The binder covered a patch of dUTP diphosphatase where strands bearing aromatic and aliphatic side chains lay beside several loops and a short stretch of helix, with polar and charged residues among them.

The target sequence was: MASQTIKIQYLDESIPKLTYVGGKSDWIDLAAAETVTLKAGEFRLIHLGVAMKLPEGYEAHIAPRSSTFKNYGILQANSVGVVDSSYCGANDWWKMPVYATRDVIIEKGSRIAQFRIMEIQPTLTFVEGALDGADRGGFGSTGI

The starting design, a helical minibinder of 87 residues, was: GRKLTPEELGQRIQELEAAAPDDDEEFSARLSQGLAALRASPGFQLSFQGVMANEGGPAPYSPEEEAEIEESMRQALQEVLDDLESR

This is the structural model for those sequences.
């Protein structure tokens, strides 16, 4: 679809400028803005070093990379971080809430998360009623 | 045997993940479901809420509350491990 322009603010000059990596993903990597030492069982908000003014009608989704748990033993505590377009102030820094399953040192610049933007969806209205379509069947169902 | 700590449980889960083939869909599905259950557990939710309320600082819980939270976390991690080790 059409390209979007995003005003981005970096925490400081040490934060690598965001780019698409590998040229094949619609996700962009996000790195830890600071070195973080975590103990097993610890929850932490990790600063991601960026703040953005997202285009109107868009939101951002922040998720771990496929390697994040294997490499760092951390879980993103809120499953997927959602940044709506109202989160656009100069101090509205992006952070990743994590839970550490083991002791780990996450070095500044470690790419622990990724994001993409998505167009927000239309408002839904629900009308209650019985469904009359054929069943698709679910997990554990046997087809004919 | 003996009750494993949350750290020991996390280490064992990581060892199983590292040993699993990258294309083992059943293992991946079980791990994902187990981590979702962990995230939904009372101890995890209380710890997360405490951190968010204190803007990322230490949770303001008493030592007794911390012990209960740790035991809840330990039990949830133990369930993940048990499921991954069962076939």
């Amino acid at each position: 679809m059409a390209s979007q322009t995003i005003k981005i603010q970096y925490l400081d000059e040490s934060i690598p400028k965001l780019t698409y990596v590998g040229g094949k993903s619609d996700w962009i990597d996000l790195a830890a803005a600071e070195t973080v030492t975590l103990k097993a069982g610890e929850f932490r908000l990790i600063h991601l070093g960026v703040a953005m003014k997202l285009p109107e009608g868009y939101e951002a989704h922040i998720a771990p990379r496929s390697s994040t748990f294997k490499n760092y033993g951390i879980l993103q505590a809120n499953s997927v971080g959602v940044v709506d377009s109202s989160y656009c102030g100069a101090n509205d820094w992006w952070k990743m809430p994590v839970y550490a399953t083991r002791d780990v040192i996450i070095e500044k610049g470690s790419r622990i998360a990724q994001f993409r933007i998505m167009e927000i969806q239309p408002t839904l209205t629900f009308v209650e009623g019985a469904l009359d379509g054929a069943d698709r069947g679910g997990f554990g169902s046997t087809g004919i | 045997g003996r009750k494993l700590t949350p750290e020991e449980l996390g280490q064992r889960i990581q060892e199983l993940e590292a040993a699993a083939p990258d294309d083992d869909e059943e293992f991946s599905a079980r791990l994902s479901q187990g981590l979702a259950a962990l995230r939904a557990s009372p101890g995890f939710q209380l710890s997360f809420q405490g951190v968010m309320a204190n803007e990322g600082g230490p949770a303001p819980y008493s030592p007794e509350e911390e012990a209960e939270i740790e035991e809840s976390m330990r039990q949830a991690l133990q369930e993940v491990l048990d499921d991954l080790e069962s076939r």

Every structure and every effect on binding described here was computed, and none was measured.

In the starting model, binder helix 3 laid F44 and F48 against the target around F43 and A77. From helix 2, L35 met target L75 and R39 hydrogen-bonded to the backbone of target Q76, while helix 1 ran past target A40, F69, K70 and R102. Each design was made from the running best, initially this one, and compared with it.

L38Y, in helix 2, scored far below the start. The leucine had only grazed target L75, and with tyrosine there the binder could not be placed with confidence. Such a light contact hardly explains so large a loss, though a bulky phenol may not have fitted between the helix and the target.

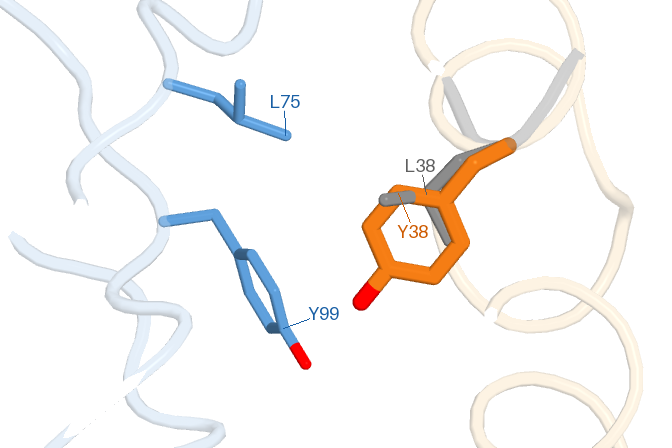
L38Y laid onto the earlier pose, with the old side chain in gray, the new one in orange and target L75 and Y99 in blue. Here and below, any dashes link polar atoms that lie close in one sampled model; the text follows the consensus of the predictions, so the two can differ.

In helix 3, F44Y underperformed in silico. The phenylalanine had nestled among target F43, A77 and Y99, whereas the tyrosine design had no reliable pose. The edit added only a hydroxyl, which suggests that this largely nonpolar site had no room or no hydrogen-bonding partner for one.

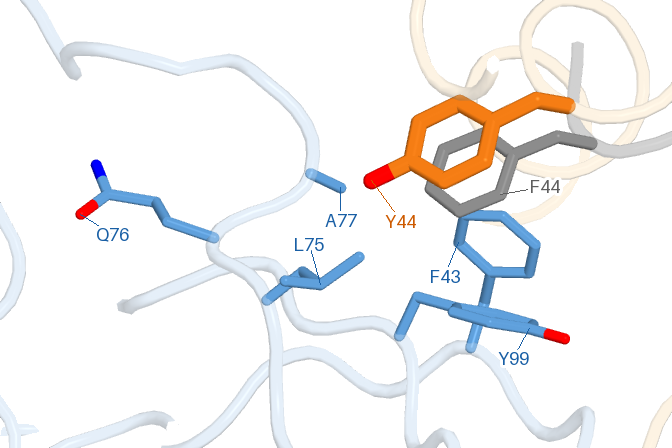
F44Y among target F43, L75, Q76, A77 and Y99.

One turn along, F48Q made a much poorer predicted binder. The ring had lain against target F43, A77, N78 and P97, and without it the model settled on no trustworthy arrangement. A smaller, polar amide was probably a poor substitute for that broad hydrophobic face.

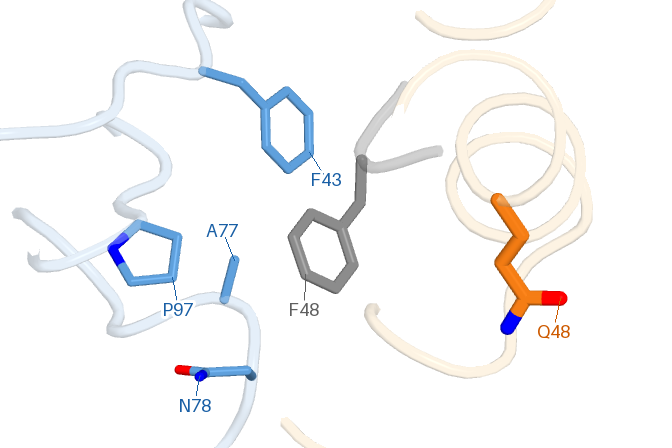
F48Q laid onto the earlier pose, beside target F43, A77, N78 and P97.

F48M also scored below the start, though by less than glutamine had. Its pose was again too uncertain to say whether the contacts with target F43 and P97 survived. Methionine is nonpolar but flexible, so hydrophobicity may have supplied part of what the position needed, and the flat shape of a ring the rest.

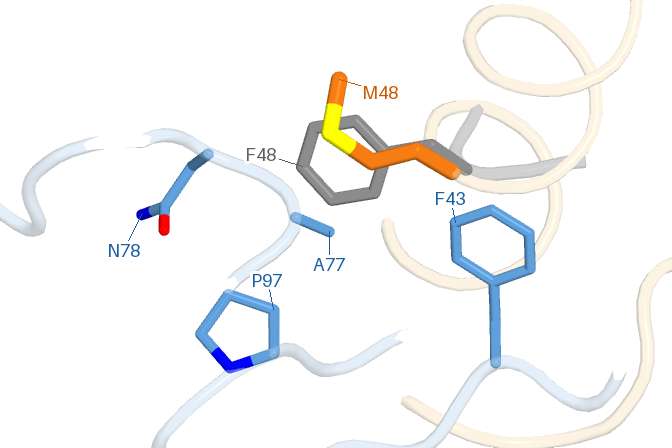
F48M with target F43, A77, N78 and P97.

Q14V in helix 1 and R39M in helix 2, made together, underperformed in silico. Binder Q14 had hydrogen-bonded to the backbone of target K70 and leaned on R102, while binder R39 had bonded to the backbone of target Q76 and touched S79. Neither new side chain can donate such a bond, and no dependable pose emerged. The loss could have come from either edit or both.

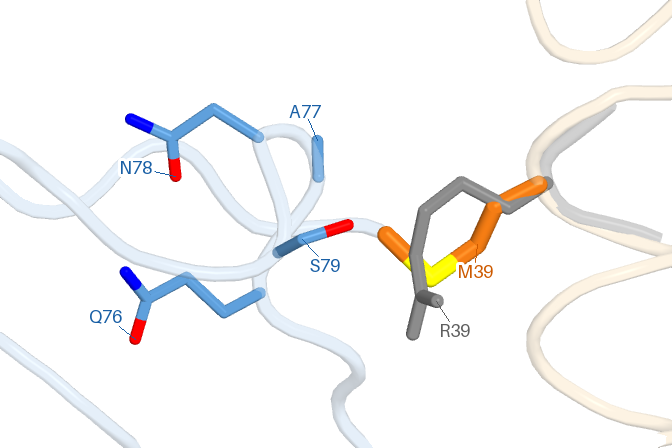
R39M near target Q76, A77, N78 and S79.

With Q11S, in helix 1, the design scored about level with the start, which remained the running best. Glutamine had just brushed target R102, and serine brushed T101 and R102 as lightly. Exchanging one loosely engaged polar side chain for another apparently mattered little.

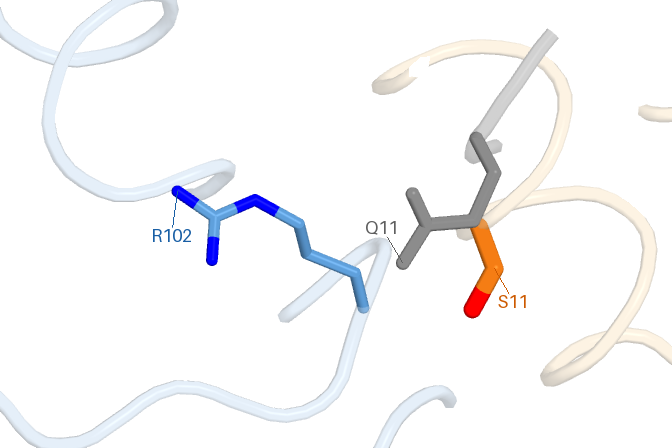
Q11S next to target R102.

Q11P combined with S47R gave a far better predicted binder, and both edits were carried forward. Proline rested on target A40 and R102, where glutamine had made little contact, and the arginine in helix 3 lay against target F43 as serine had. Binder R39 also gained contact with target A77, and binder E7 no longer sat near the like charge of target D103. A snugger helix 1 and less repulsion could both have helped, but this design did not separate the two edits.

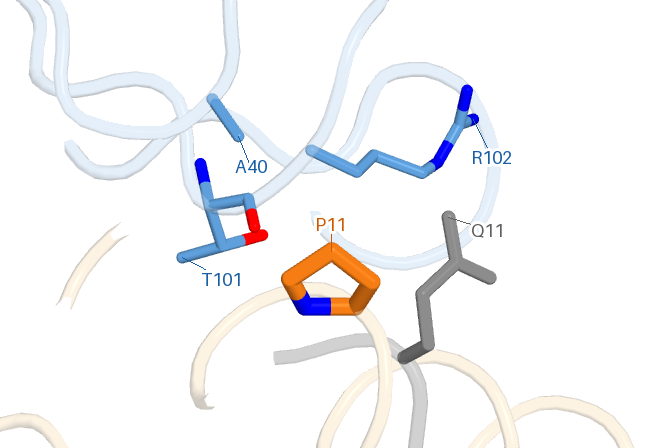
Q11P with target A40, T101 and R102.

L31F, in helix 2, scored below the new running best. Both leucine and phenylalanine touched target F69, but in the edited design binder L35 lost its own contact with that ring. The larger side chain may have crowded out its neighbor without offering anything in return.

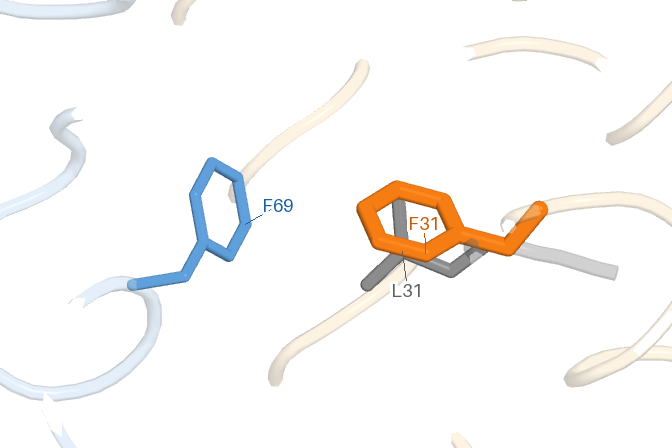
L31F beside target F69.

The loop edit E55D left predicted binding about the same and was not kept. Glutamate had skimmed target L45, whereas aspartate formed a salt bridge with target K95. An ion pair on an exposed loop often barely repays the cost of shedding water and losing mobility, which may be why this one brought no clear gain.

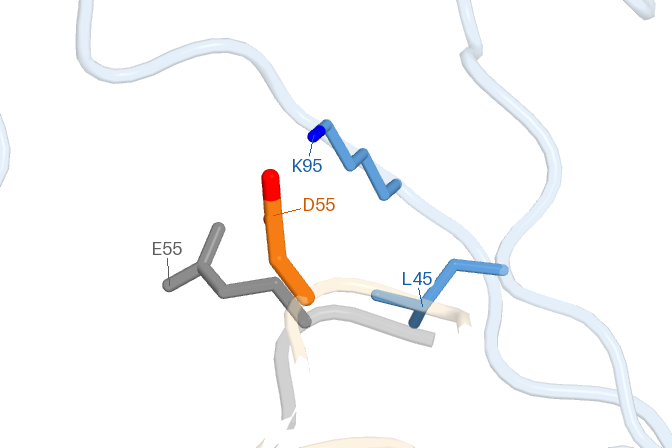
E55D with target L45 and K95.

Together, L38F and R39Y in helix 2 underperformed heavily in silico. Binder L38 had been at the fringe of target L75 and Y99, while binder R39 had lain along target A77 and S79, hydrogen-bonding to the serine. With both rings present, the binder's position became uncertain. The result echoed L38Y and would fit a shortage of room, although losing the arginine could have mattered as much.

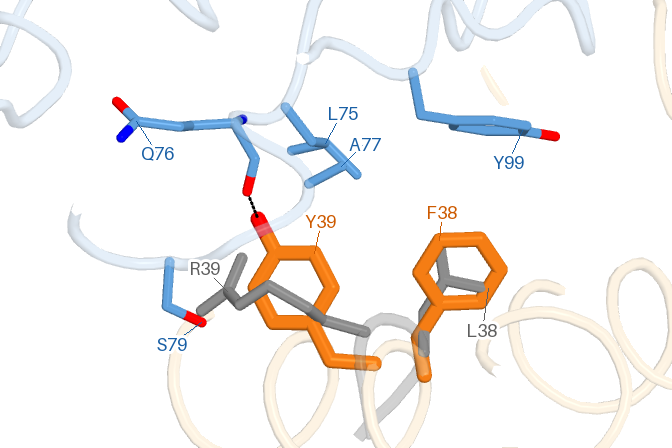
L38F and R39Y near target L75, Q76, A77, S79 and Y99.

F48Y scored on a par with the running best, and phenylalanine stayed. Tyrosine preserved the contacts with target A77, N78 and P97 and also reached F43. Set beside the glutamine and methionine designs, this pointed to a preference for an aromatic ring at binder position 48, with a tolerance for the hydroxyl that position 44 had not shown.

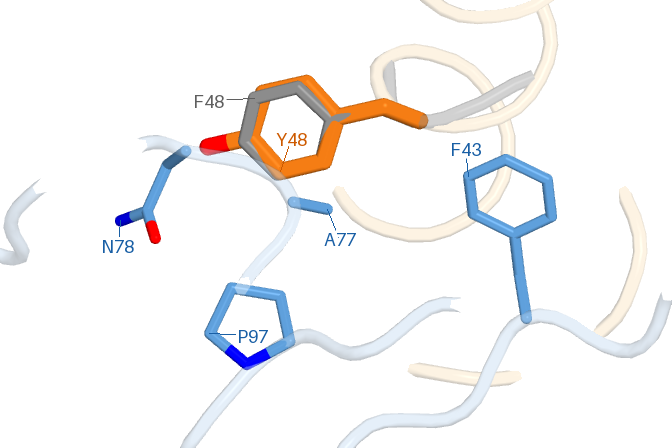
F48Y against target F43, A77, N78 and P97.

A poorer predicted binder came from P11N. Asparagine gave up the proline's packing against target A40 and R102, keeping only a glancing touch on the latter. Binder E7 was back near target D103, and binder Q14 lost target F69. Because binder R47 was still present, this showed that the proline had value of its own in the model, perhaps through how it seated helix 1.

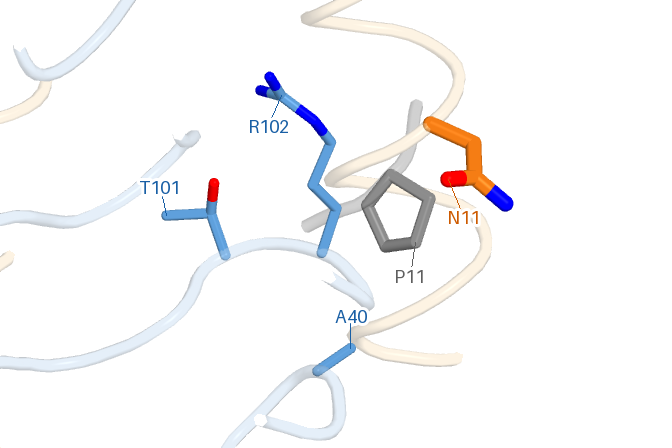
P11N with target A40, T101 and R102.

E17A, in helix 1, outperformed the running best in silico and took its place. Glutamate had touched target F69 and K70 and formed a salt bridge with the lysine, while alanine kept only the contact with F69. In exchange, binder Q14 regained its hydrogen bond to the backbone of target K70, and the backbone of binder A20 also bonded to that lysine. The small, helix-favoring residue probably let this region settle in a way that was worth more than the ion pair.

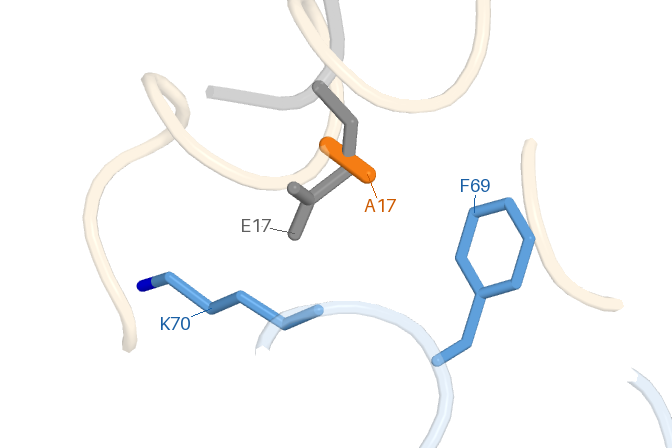
E17A beside target F69 and K70.

F44K scored far below that design. Phenylalanine had been packed among target F43, L75, A77 and Y99, but lysine found no consistent partner, and the binder shifted. New contacts appeared, including binder P6 with target G41 and binder P60 with target L45, while binder E7, P11 and Q14 lost interactions with target A40, R102 and K70, respectively. The cost of burying a charge in a hydrophobic site is a likely cause.

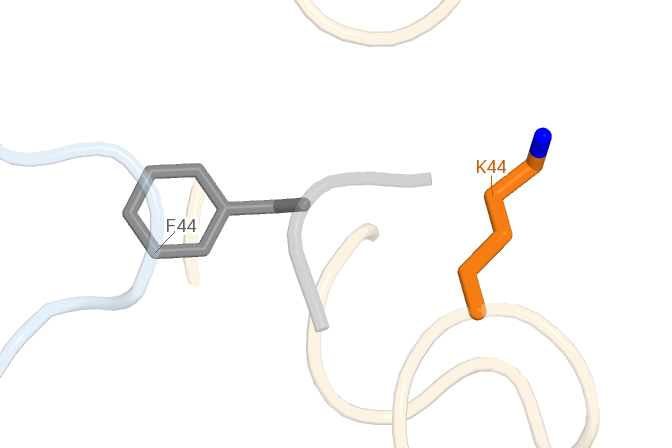
F44K with the old binder laid onto the new pose and no target residue near enough to draw.

G10N, in helix 1, was a much poorer predicted binder too. Glycine had scarcely met target T101, whereas asparagine pressed on target Y99 and T101 and hydrogen-bonded to the tyrosine. Binder Q14 gained a bond to target T101 but lost target G73, and binder E7 and P11 came away from target A40 and R102. A side chain here seems to have wedged the helix out of place, at a price its new contacts could not cover.

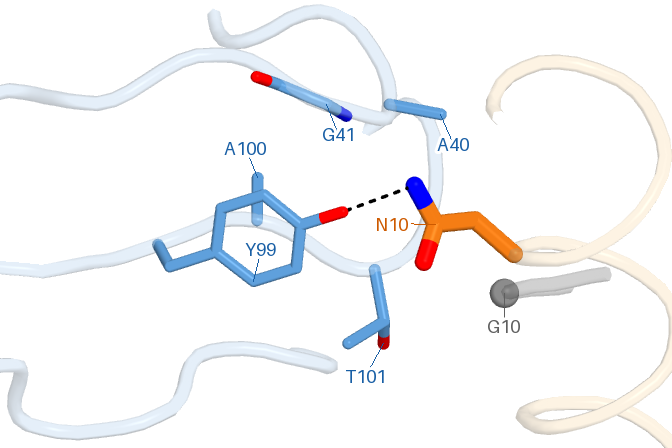
G10N among target A40, G41, Y99, A100 and T101.

The F44Q design underperformed by a wide margin in silico. Of the ring's partners on the target, glutamine retained F43 and let go of L75, A77 and Y99, and binder M52 also lost target L45. Since glutamine is neutral, charge could not be the whole story at this position. Tyrosine, lysine and glutamine together implied a need for a large, wholly nonpolar side chain.

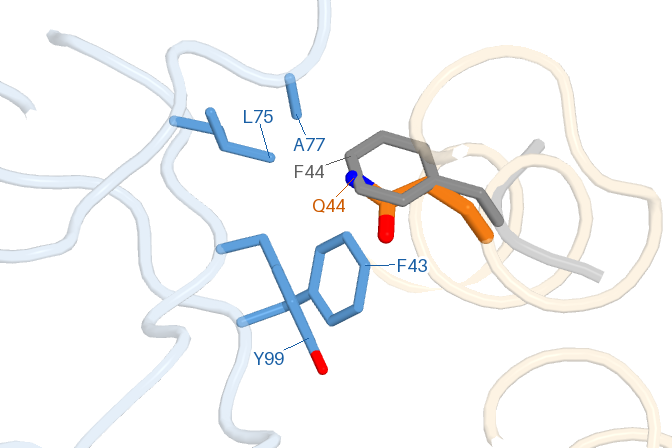
F44Q with target F43, L75, A77 and Y99.

V51F, in helix 3, scored above the running best and was carried forward. Valine had reached only target F43, while phenylalanine spread along the strand over F43, R44 and L45. Target L75 exchanged binder L35 for binder R39 as a partner, and binder M73 lost target F43. The gain plausibly came from covering surface that valine was too short to reach.

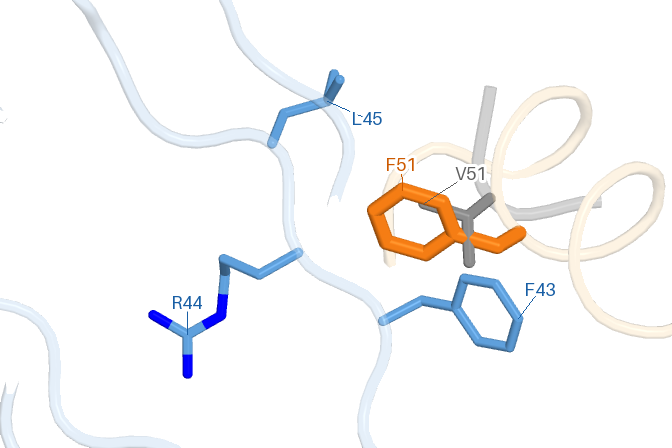
V51F alongside target F43, R44 and L45.

Pairing the loop edit A20D with F48I produced a poorer predicted binder, and neither was kept. Aspartate made the same backbone hydrogen bond to target K70 as alanine. Isoleucine held on to target F43 and A77 but not N78 or P97. Binder M52 and M73 picked up target P97 and F43, respectively, while binder R39 lost target L75. Loss of the ring would fit the other results at position 48, but a cost from the aspartate cannot be excluded.

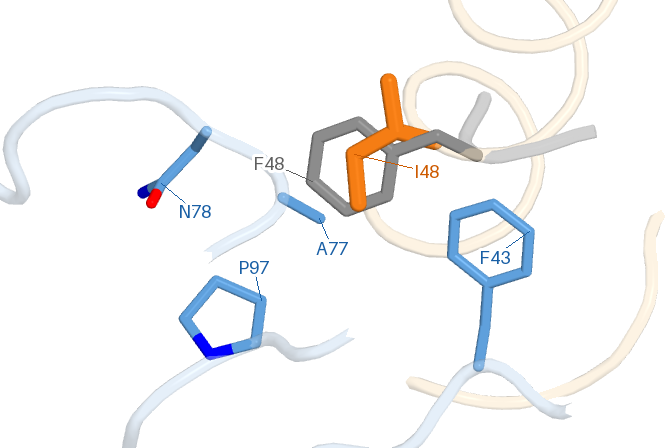
F48I with target F43, A77, N78 and P97.

The best design overall carried Q11P, E17A, S47R and V51F. It scored far above the start, and its interface was predicted with confidence.

Its sequence was: GRKLTPEELGPRIQELAAAAPDDDEEFSARLSQGLAALRASPGFQLRFQGFMANEGGPAPYSPEEEAEIEESMRQALQEVLDDLESR

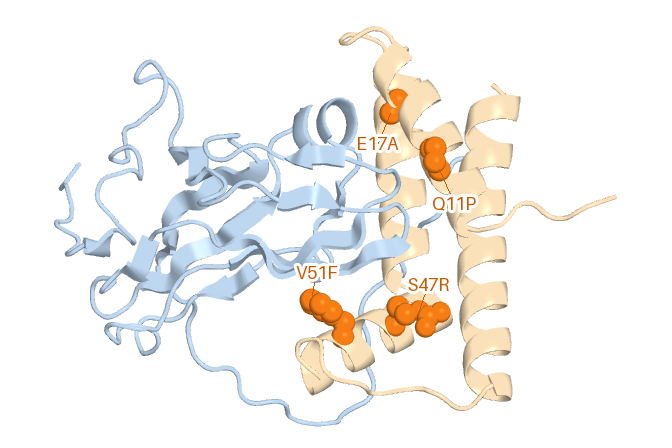
The whole final complex, with the target in pale blue, the binder in pale orange and the side chains that differ from the start as orange spheres.

Against this target, the predictions favored an aromatic face on binder helix 3. Position 44 did best with phenylalanine, set among target F43, L75, A77 and Y99. Binder position 48 accepted phenylalanine or tyrosine over target A77, N78 and P97, and phenylalanine at binder position 51 extended the cover along target F43 to L45. On helix 1 they favored compact residues: glycine at 10, proline at 11 against target R102, and alanine at 17 against target F69. Binder Q14, R39 and R47 belonged to the favored interface as well, though none was tested alone.

The predictions disfavored polar or charged groups at binder position 44, loss of the ring at 48, asparagine at 10 or 11, and aromatic bulk in place of the leucines at 31 and 38. They favored close, well-fitted nonpolar packing, with hydrogen bonds around target K70, and a new salt bridge or hydrogen bond elsewhere was not enough by itself to improve predicted binding.